Target, a bacterial EthD family reductase: MKEGRYLWLVTSKAAPGKEEEYNKWYDQHVATFFKFPGLKRVVRNRCYQPMQNPDSCPQYVVIYEFDKKEDLEVFVKSDAAEAARKEFEEGWKGFGDFLWSGWYEPVKKLER

Starting design, an 82-residue helical minibinder: MPLTKEEVFRRHRRVVEEAPRPFSEEAEREVVRRAERLYRRLEERIRRAGGAGAEEAFQALRGLKYLLHMGLAFLAAEDAAR

Modelled complex:
Amino acid sequence: MKEGRYLWLVTSKAAPGKEEEYNKWYDQHVATFFKFPGLKRVVRNRCYQPMQNPDSCPQYVVIYEFDKKEDLEVFVKSDAAEAARKEFEEGWKGFGDFLWSGWYEPVKKLER
Amino acid sequence: MPLTKEEVFRRHRRVVEEAPRPFSEEAEREVVRRAERLYRRLEERIRRAGGAGAEEAFQALRGLKYLLHMGLAFLAAEDAAR
């Protein structure tokens, strides 16, 4: 890795009583995105310890990692992204809420 | 007339497809305003219609923020590549 990666962060929370169904759906959802070769890594993360205002701390954050900025343009037009969108529309049953998302560019990297 | 899940998604998809071009910060704000207005109208209509179909439509409505975030992120990435 020469520089840090470009990230897509998507945050969310499961609906009350729906966390198991939500996680099952989301695990498949990220796997569908992962069919895009330029998507180098996806990690789904659950907040295990909120530090300040729990209501402002997303229960889940998904981190999608790409090596290059141009991979983002290819990704958004890809068959994988289209498949993920269709899969959402066909399978989404209101098992959660989405909070915020964004693209992040690398600024500084330290690595062991 | 009750809204189906498919109609909820179709109406949302149109808001993103009709985003002003070139996609700027102002265009993004306009898309968000249009989307929020749509969500309020859809919610009101679903509540008014009621019935068994309302649950599926509410489930779809609950997901529209994600579709908006995805749509806006994709538009921004597409525009930034220029």

The site on the target lay between strands, which supplied Val10 and the stretch from Asp97 to Trp103, and helices, which supplied His29, Val76, Arg85, Phe88 and Glu89. The binder met it mainly with helix 3. In the middle of the interface, binder Tyr66 sat among target Val10, His29, Phe88 and Phe98 and hydrogen-bonded to His29. On one side, binder Gln59 and Arg62 engaged the target loop from Trp92 to Gly94, with Arg62 also forming a salt bridge to target Asp97. On the other, binder His69, Met70, Ala73 and Phe74 continued along the strands and helices. From helix 1, binder Lys5, Phe9 and Arg13 reached target Glu89 and Glu90.

Each step introduced one or two mutations into the best design so far, called the current lead. All structures and all changes in binding were computed predictions, and none was checked by experiment.

In step 1, Q59D left predicted binding essentially unchanged. Binder Gln59, early in helix 3, had hydrogen-bonded to the backbone of target Lys93. The shorter aspartate lost that bond but still lay against target Lys93 and Gly94 and kept its own backbone hydrogen bond to target Trp92. The lost bond therefore seemed to be worth little. The starting design remained the current lead.

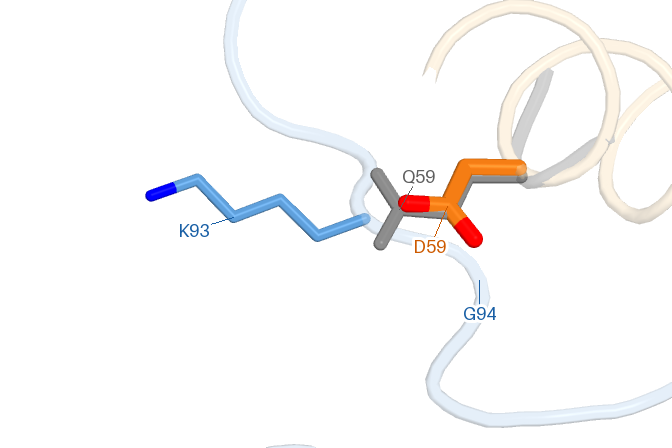
Q59D beside target Lys93 and Gly94, with the old side chain in gray, the new one in orange and target residues in blue. Only one of the repeated predictions is pictured each time, with dashes for its possible hydrogen bonds; the text follows the consensus of the predictions, so the two can differ.

Step 2, F74D, made no appreciable difference to predicted binding and was not kept. The ring of binder Phe74 had rested on target Val76 and Ala81, whereas aspartate reached only Val76. Elsewhere, binder Ala76 gained contact with target Trp103, and binder Arg13 no longer sat close to the like charge of target Arg85. Either the aromatic ring contributed little, or these shifts made up for its removal.

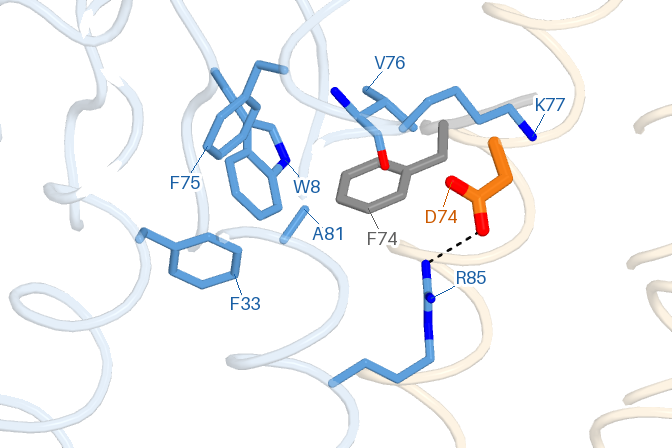
F74D with nearby target residues, including Val76, Lys77, Ala81 and Arg85.

With L67F/E78Q in step 3, predicted binding was reduced, and the pair was dropped. Binder Leu67 had packed against target Phe88, while binder Glu78 only grazed target Lys77. The variant could not be placed reliably on the target, so its new contacts were unknown. A bulkier ring at position 67 may have crowded Phe88, although removing a negative charge near Lys77 could also have mattered.

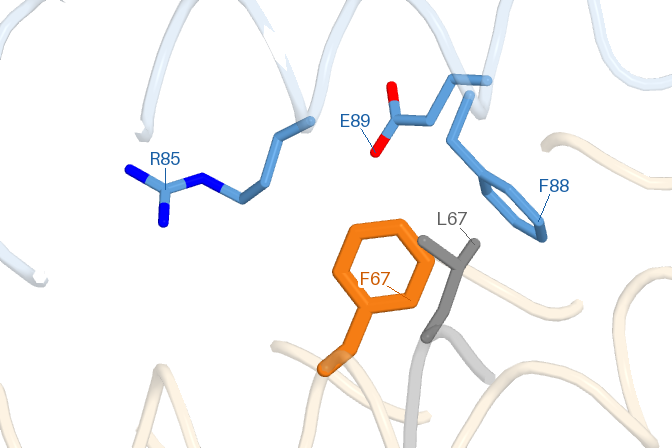
L67F with target Arg85, Phe88 and Glu89.

Step 4 introduced H69M, and predicted binding was greatly improved. Binder His69 had contacted target Trp100 and Ser101 and hydrogen-bonded to the serine. Methionine gave up that bond but lay along the target strand from Phe98 through Leu99 and Trp100 to Ser101. Binder Arg62 also gained a hydrogen bond to the backbone of target Gly96. A flexible, nonpolar side chain probably fitted this surface better than a rigid, polar ring, which is more costly to remove from water. The H69M design became the current lead.

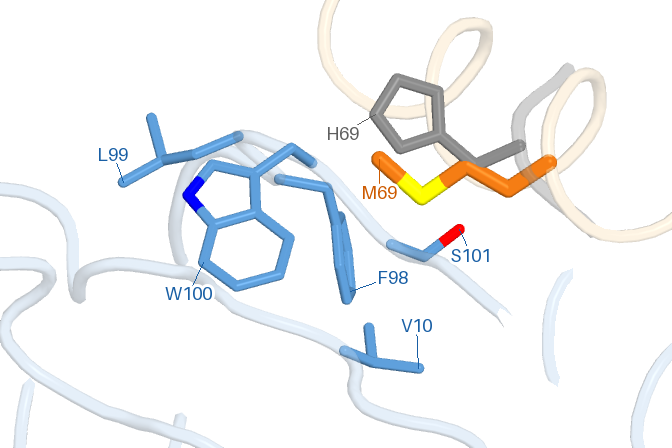
H69M with target Val10, Phe98, Leu99, Trp100 and Ser101.

Step 5 repeated Q59D on the new lead, and predicted binding again stayed about the same. As before, the hydrogen bond to the backbone of target Lys93 disappeared, while the backbone bond to target Trp92 and the packing against the loop persisted. Methionine at binder position 69 had apparently not altered the tolerance of this end of the interface. The mutation was not carried forward from this step.

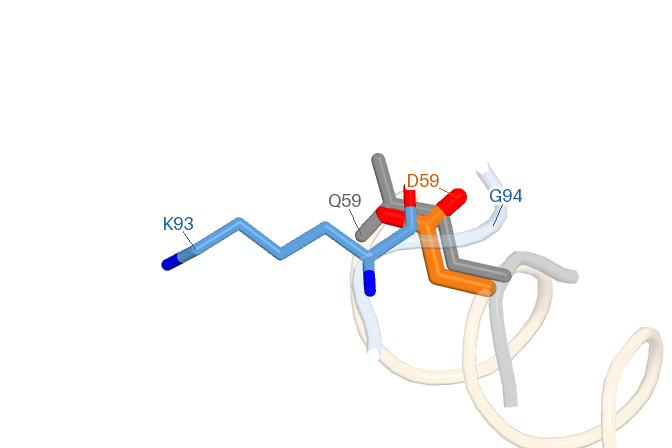
Q59D next to target Lys93 and Gly94.

The pair in step 6, Y66H/A73Y, was expected to hurt binding substantially and was discarded. Histidine at binder position 66 still touched target Phe88 and Phe98, but lost Val10 and His29, including the hydrogen bond. Tyrosine at binder position 73 kept target Trp103 and exchanged Val76 for Trp8. Binder Met70 gained target Phe33, while binder Arg62 lost its bond to target Gly96 and its packing on Asp97. Histidine may have been too short for the pocket, and the large ring at 73 may have shifted the helix, but the two effects could not be separated.

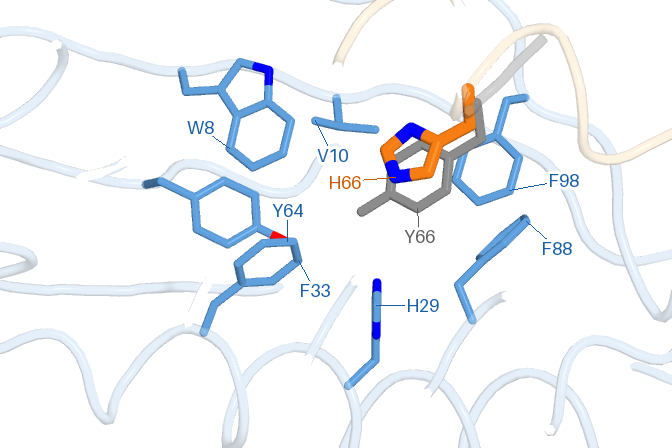
Y66H among target residues including Val10, His29, Phe88 and Phe98.

In step 7, F9G/K65R sharply reduced predicted binding, so the current lead stood. Binder Phe9 had lain against target Glu89, and binder Lys65 against target Leu99. No dependable bound arrangement emerged for the variant. Glycine removes the side chain altogether and tends to destabilize helices, which made F9G a plausible cause. Arginine preserves the charge of lysine but has a broader end, and its share in the result was unknown.

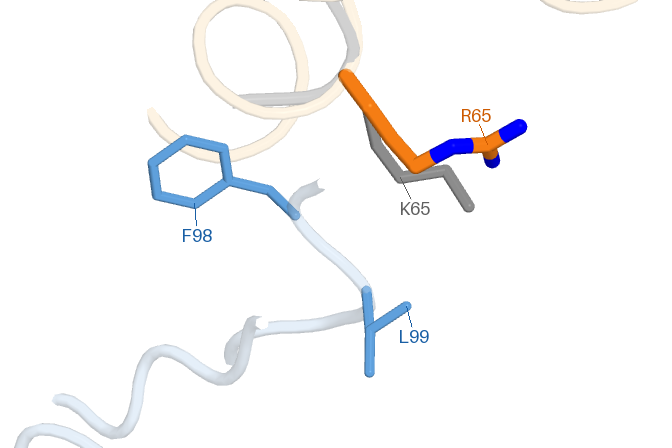
K65R beside target Phe98 and Leu99.

Step 8 tested A73V alone, which reduced predicted binding and was not retained. Binder Ala73 had packed against target Val76 and Trp103, and valine touched the same residues, so the contacts did not explain the loss. The space may have suited only a small side chain, or the branching of valine close to the backbone may have been unfavorable in helix 3.

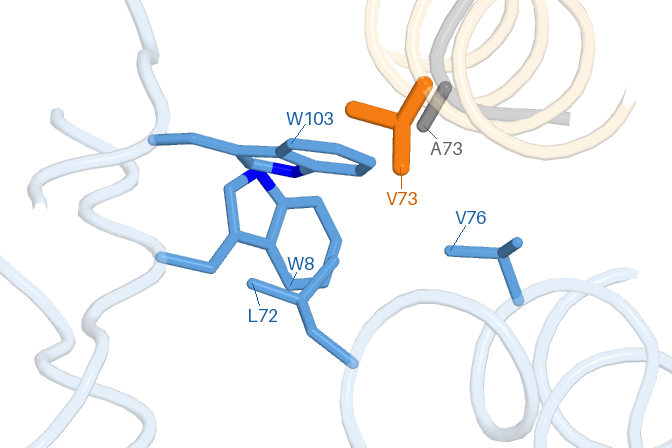
A73V with target Trp8, Leu72, Val76 and Trp103.

After G63F in step 9, predicted binding was strongly reduced, and the glycine stayed. Binder Gly63 had made only glancing contact with target Phe88 and Trp92, and the phenylalanine variant could not be positioned with confidence. Helix 3 probably passed too close to these aromatic residues to admit another ring. A position with little contact did not necessarily offer room to fill.

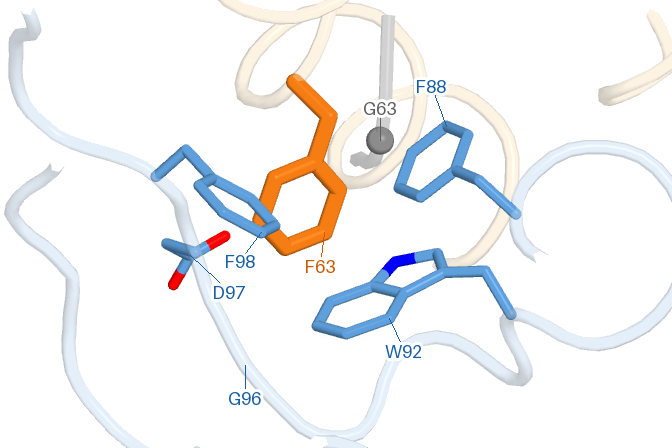
G63F with target Phe88, Trp92, Gly96, Asp97 and Phe98.

Step 10 combined F58R/F74E, and predicted binding was improved. Binder position 58, in helix 3, had no persistent target contact before or after. At binder position 74, phenylalanine had been resting on target Lys77 in the current lead, and glutamate lay against target Val76 instead. Binder Gln59 lost its hydrogen bond to the backbone of target Lys93. These contacts offered no clear explanation. Charged residues may have suited partly exposed positions better than aromatic rings, but F74D had been neutral earlier and no salt bridge appeared, so neither mutation could be credited alone. Both joined H69M in the current lead.

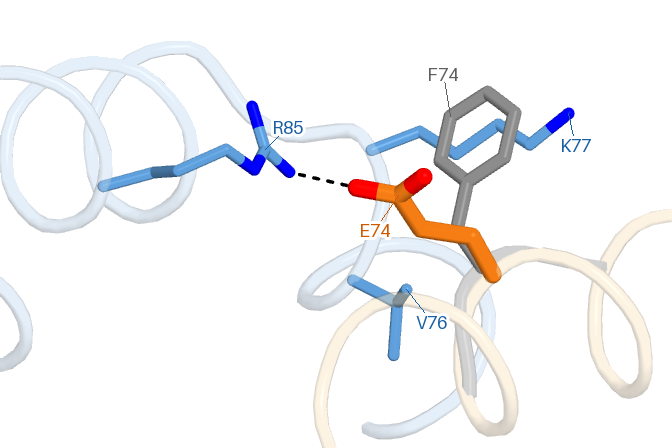
F74E with target Val76, Lys77 and Arg85.

F9G/K65L, in step 11, caused a large drop in predicted binding and was rejected. In the current lead, binder Phe9 contacted target Glu89, and binder Lys65 hydrogen-bonded to the backbone of target Leu99, a bond that a leucine side chain cannot make. The variant gave no trustworthy model of the complex. Its resemblance to step 7 pointed toward the shared F9G, but Lys65 had been replaced both times and could also have been responsible.

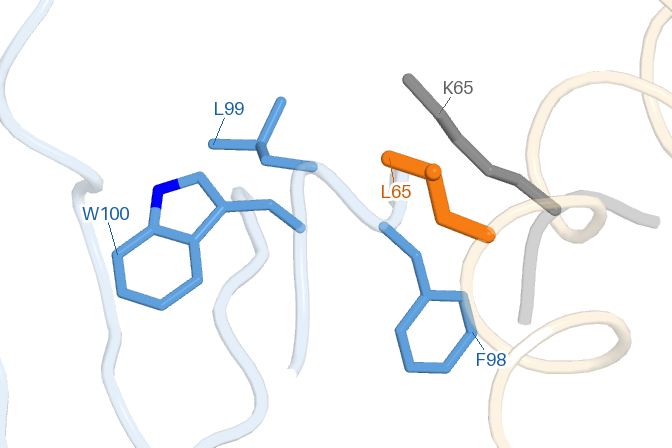
K65L alongside target Phe98, Leu99 and Trp100.

Step 12 made Y66A/A77F, which was expected to hurt binding severely and was set aside. Alanine removed the ring and hydroxyl with which binder Tyr66 had engaged target Val10, His29, Phe88 and Phe98. Phenylalanine added bulk where binder Ala77 had fitted against target Glu73 and Val76. The placement of the variant was too uncertain to assign contacts. An emptied pocket, crowding near the end of helix 3, or both could have accounted for the result.

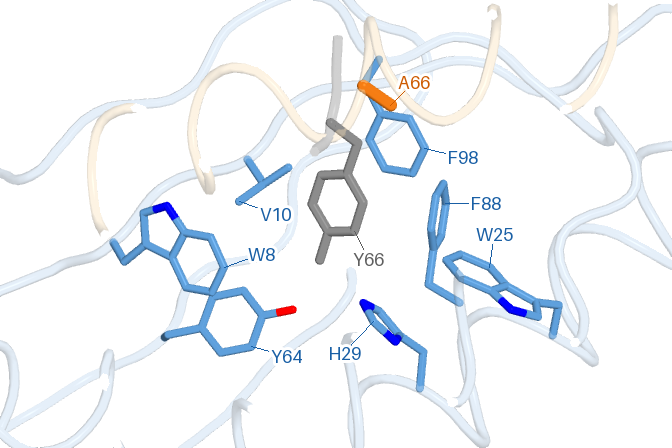
Y66A, overlaid on the earlier design's pose, with target residues including Val10, His29, Phe88 and Phe98.

In step 13, M70G reduced predicted binding and was not adopted. Binder Met70 had packed against target Arg85, whereas glycine made no lasting contact. Binder Lys5 also lost its hydrogen bond to the backbone of target Glu90. Methionine probably provided useful cover for the nonpolar part of the arginine side chain, and a glycine in the middle of helix 3 may also have loosened the helix.

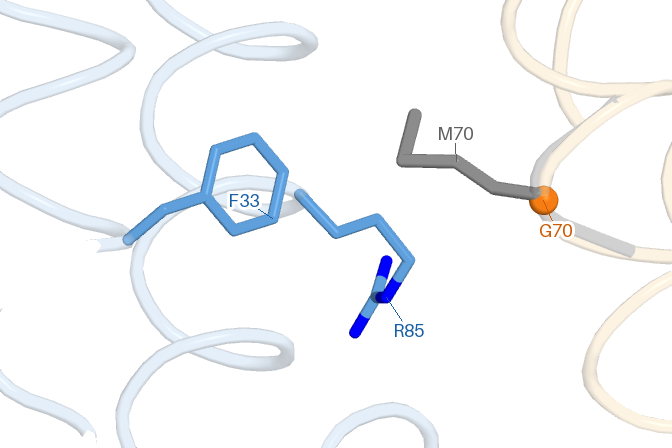
M70G with target Phe33 and Arg85.

Step 14 brought R62H/M69H, and predicted binding was greatly reduced. Binder Arg62 had lain along target Gly94, Gly96 and Asp97, with a hydrogen bond to the Gly96 backbone and a salt bridge to Asp97. Histidine, shorter and mostly uncharged, merely brushed target Trp92 and Asp97. At binder position 69, histidine recovered the hydrogen bond to target Ser101 but lost the packing from Phe98 to Trp100. Binder Lys5 also lost its bonds to the backbone of target Glu89 and Glu90. Step 4 suggested that the reversal at 69 was costly in itself, and the broken salt bridge probably added to that. Neither mutation was kept.

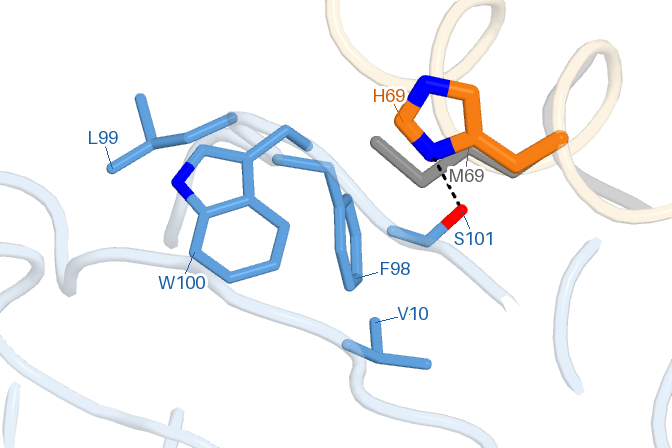
M69H with target Val10 and the strand from Phe98 to Ser101.

E28Q/Q59D, in step 15, was expected to help binding. Binder position 28, in helix 2, had no stable target contact as either residue. Binder Asp59 kept the same contacts as glutamine, a backbone hydrogen bond to target Trp92 and packing on Lys93 and Gly94. The only new contact was between binder Arg62 and target Ala15, which left the gain largely unexplained. Because Q59D had twice been neutral on earlier leads, the benefit may have come from E28Q or from the combination, which moved a negative charge toward target Lys18 and Lys93 without altering the net charge. Both mutations entered the current lead.

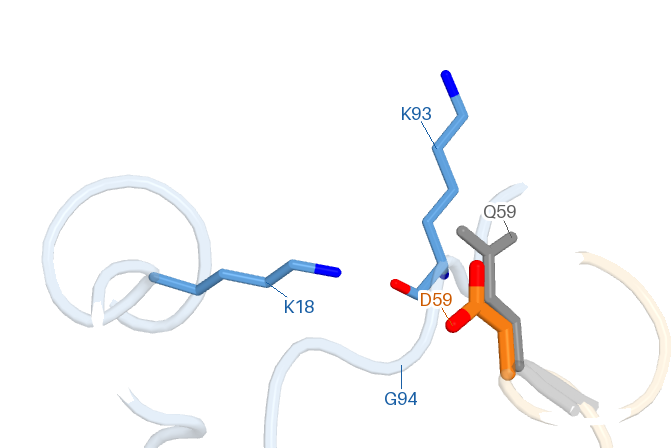
Q59D with target Lys18, Lys93 and Gly94.

In step 16, Y66F/E78I strongly reduced predicted binding and was discarded. Without the hydroxyl, binder Phe66 lost the hydrogen bond to target His29. It stayed against His29, Phe88 and Phe98 but traded target Val10 for Phe33. Binder position 78 remained at the fringe of target Lys77. Binder Leu67 and Met70 gained packing, while binder Arg62 lost contact with target Ala15 and Gly96, and binder Ala73 with target Val76. This rearrangement suggested that the hydroxyl helped to set the position of helix 3, although the loss of the Glu78 charge could not be excluded as a cause.

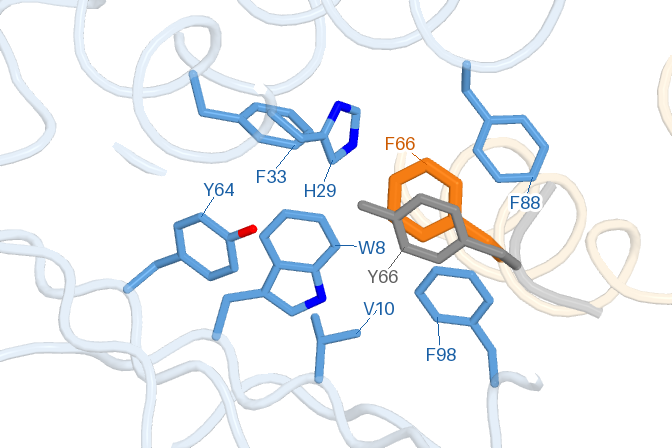
Y66F among target residues including Val10, His29, Phe33, Phe88 and Phe98.

Step 17 paired F9L/A77D, and predicted binding fell steeply, leaving the current lead in place. No reliable complex was obtained. Leucine kept binder position 9 nonpolar but may not have reproduced the contact of the ring with target Glu89. Aspartate put a negative charge where binder Ala77 had met target Glu73 and Val76, so repulsion by the glutamate was a reasonable, though unisolated, explanation.

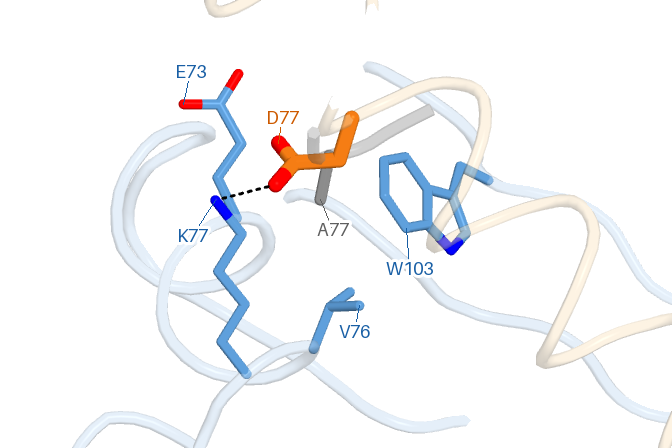
A77D with target Glu73, Val76, Lys77 and Trp103.

With M70F/A73D in step 18, predicted binding was much reduced, and the pair was not kept. Binder Met70 touched target Arg85 only lightly in this lead, and phenylalanine packed against both Arg85 and target Phe33. Binder Asp73 remained against target Val76 and Trp103. Binder Arg62 gained a hydrogen bond to the backbone of target Gly94 but lost packing on Ala15, Gly96 and Asp97, and binder Leu67 gained target Glu89. A carboxylate held against nonpolar side chains was probably costly, and the ring at 70 may have displaced the helix despite its added contact.

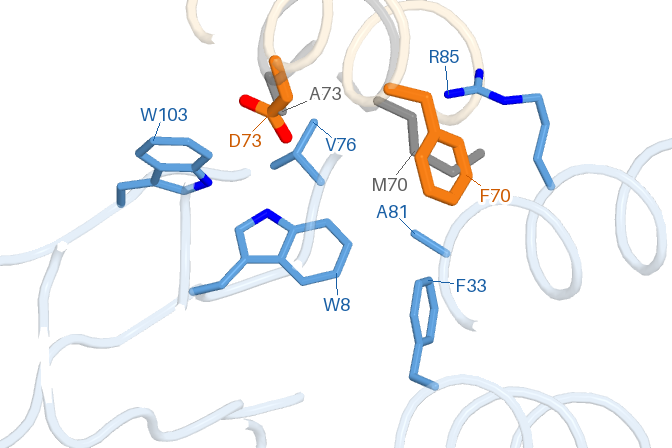
M70F and A73D with target residues including Phe33, Val76, Arg85 and Trp103.

The best design overall was the lead from step 15, which carried E28Q/F58R/Q59D/H69M/F74E. Its predicted binding was greatly improved over the start, and its interface was modelled with confidence.

Final design: MPLTKEEVFRRHRRVVEEAPRPFSEEAQREVVRRAERLYRRLEERIRRAGGAGAEEARDALRGLKYLLMMGLAELAAEDAAR

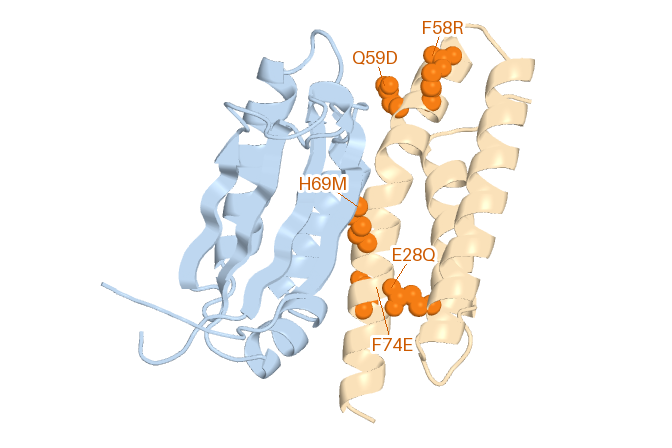
The whole final complex, with the target in pale blue, the binder in pale orange and side chains that differ from the start as orange spheres.

Against this target, the predictions favored a closely fitting helix with a flexible, nonpolar methionine at binder position 69, lying along the target strand from Phe98 to Ser101. This was the only improvement traced to a single mutation. They also favored keeping binder Tyr66 for the aromatic pocket and the hydrogen bond to target His29, and binder Arg62 for its reach to target Asp97. Binder Leu67 against target Phe88, and binder Lys5, Phe9 and Arg13 around target Glu89, supported this core. Positions 9, 62, 66 and 67 were changed only in pairs, however, and positions 5 and 13 were not varied.

Small residues were favored where the helix ran close to the target, at binder Gly63, Ala73 and, less certainly, Ala77, whereas position 70 did better with methionine than with glycine. The peripheral binder positions 58, 59 and 74 accepted charged side chains. The predictions argued against adding bulk at the close-fitting positions, placing an acid at 73 or 77, or replacing a contacting helical residue with glycine.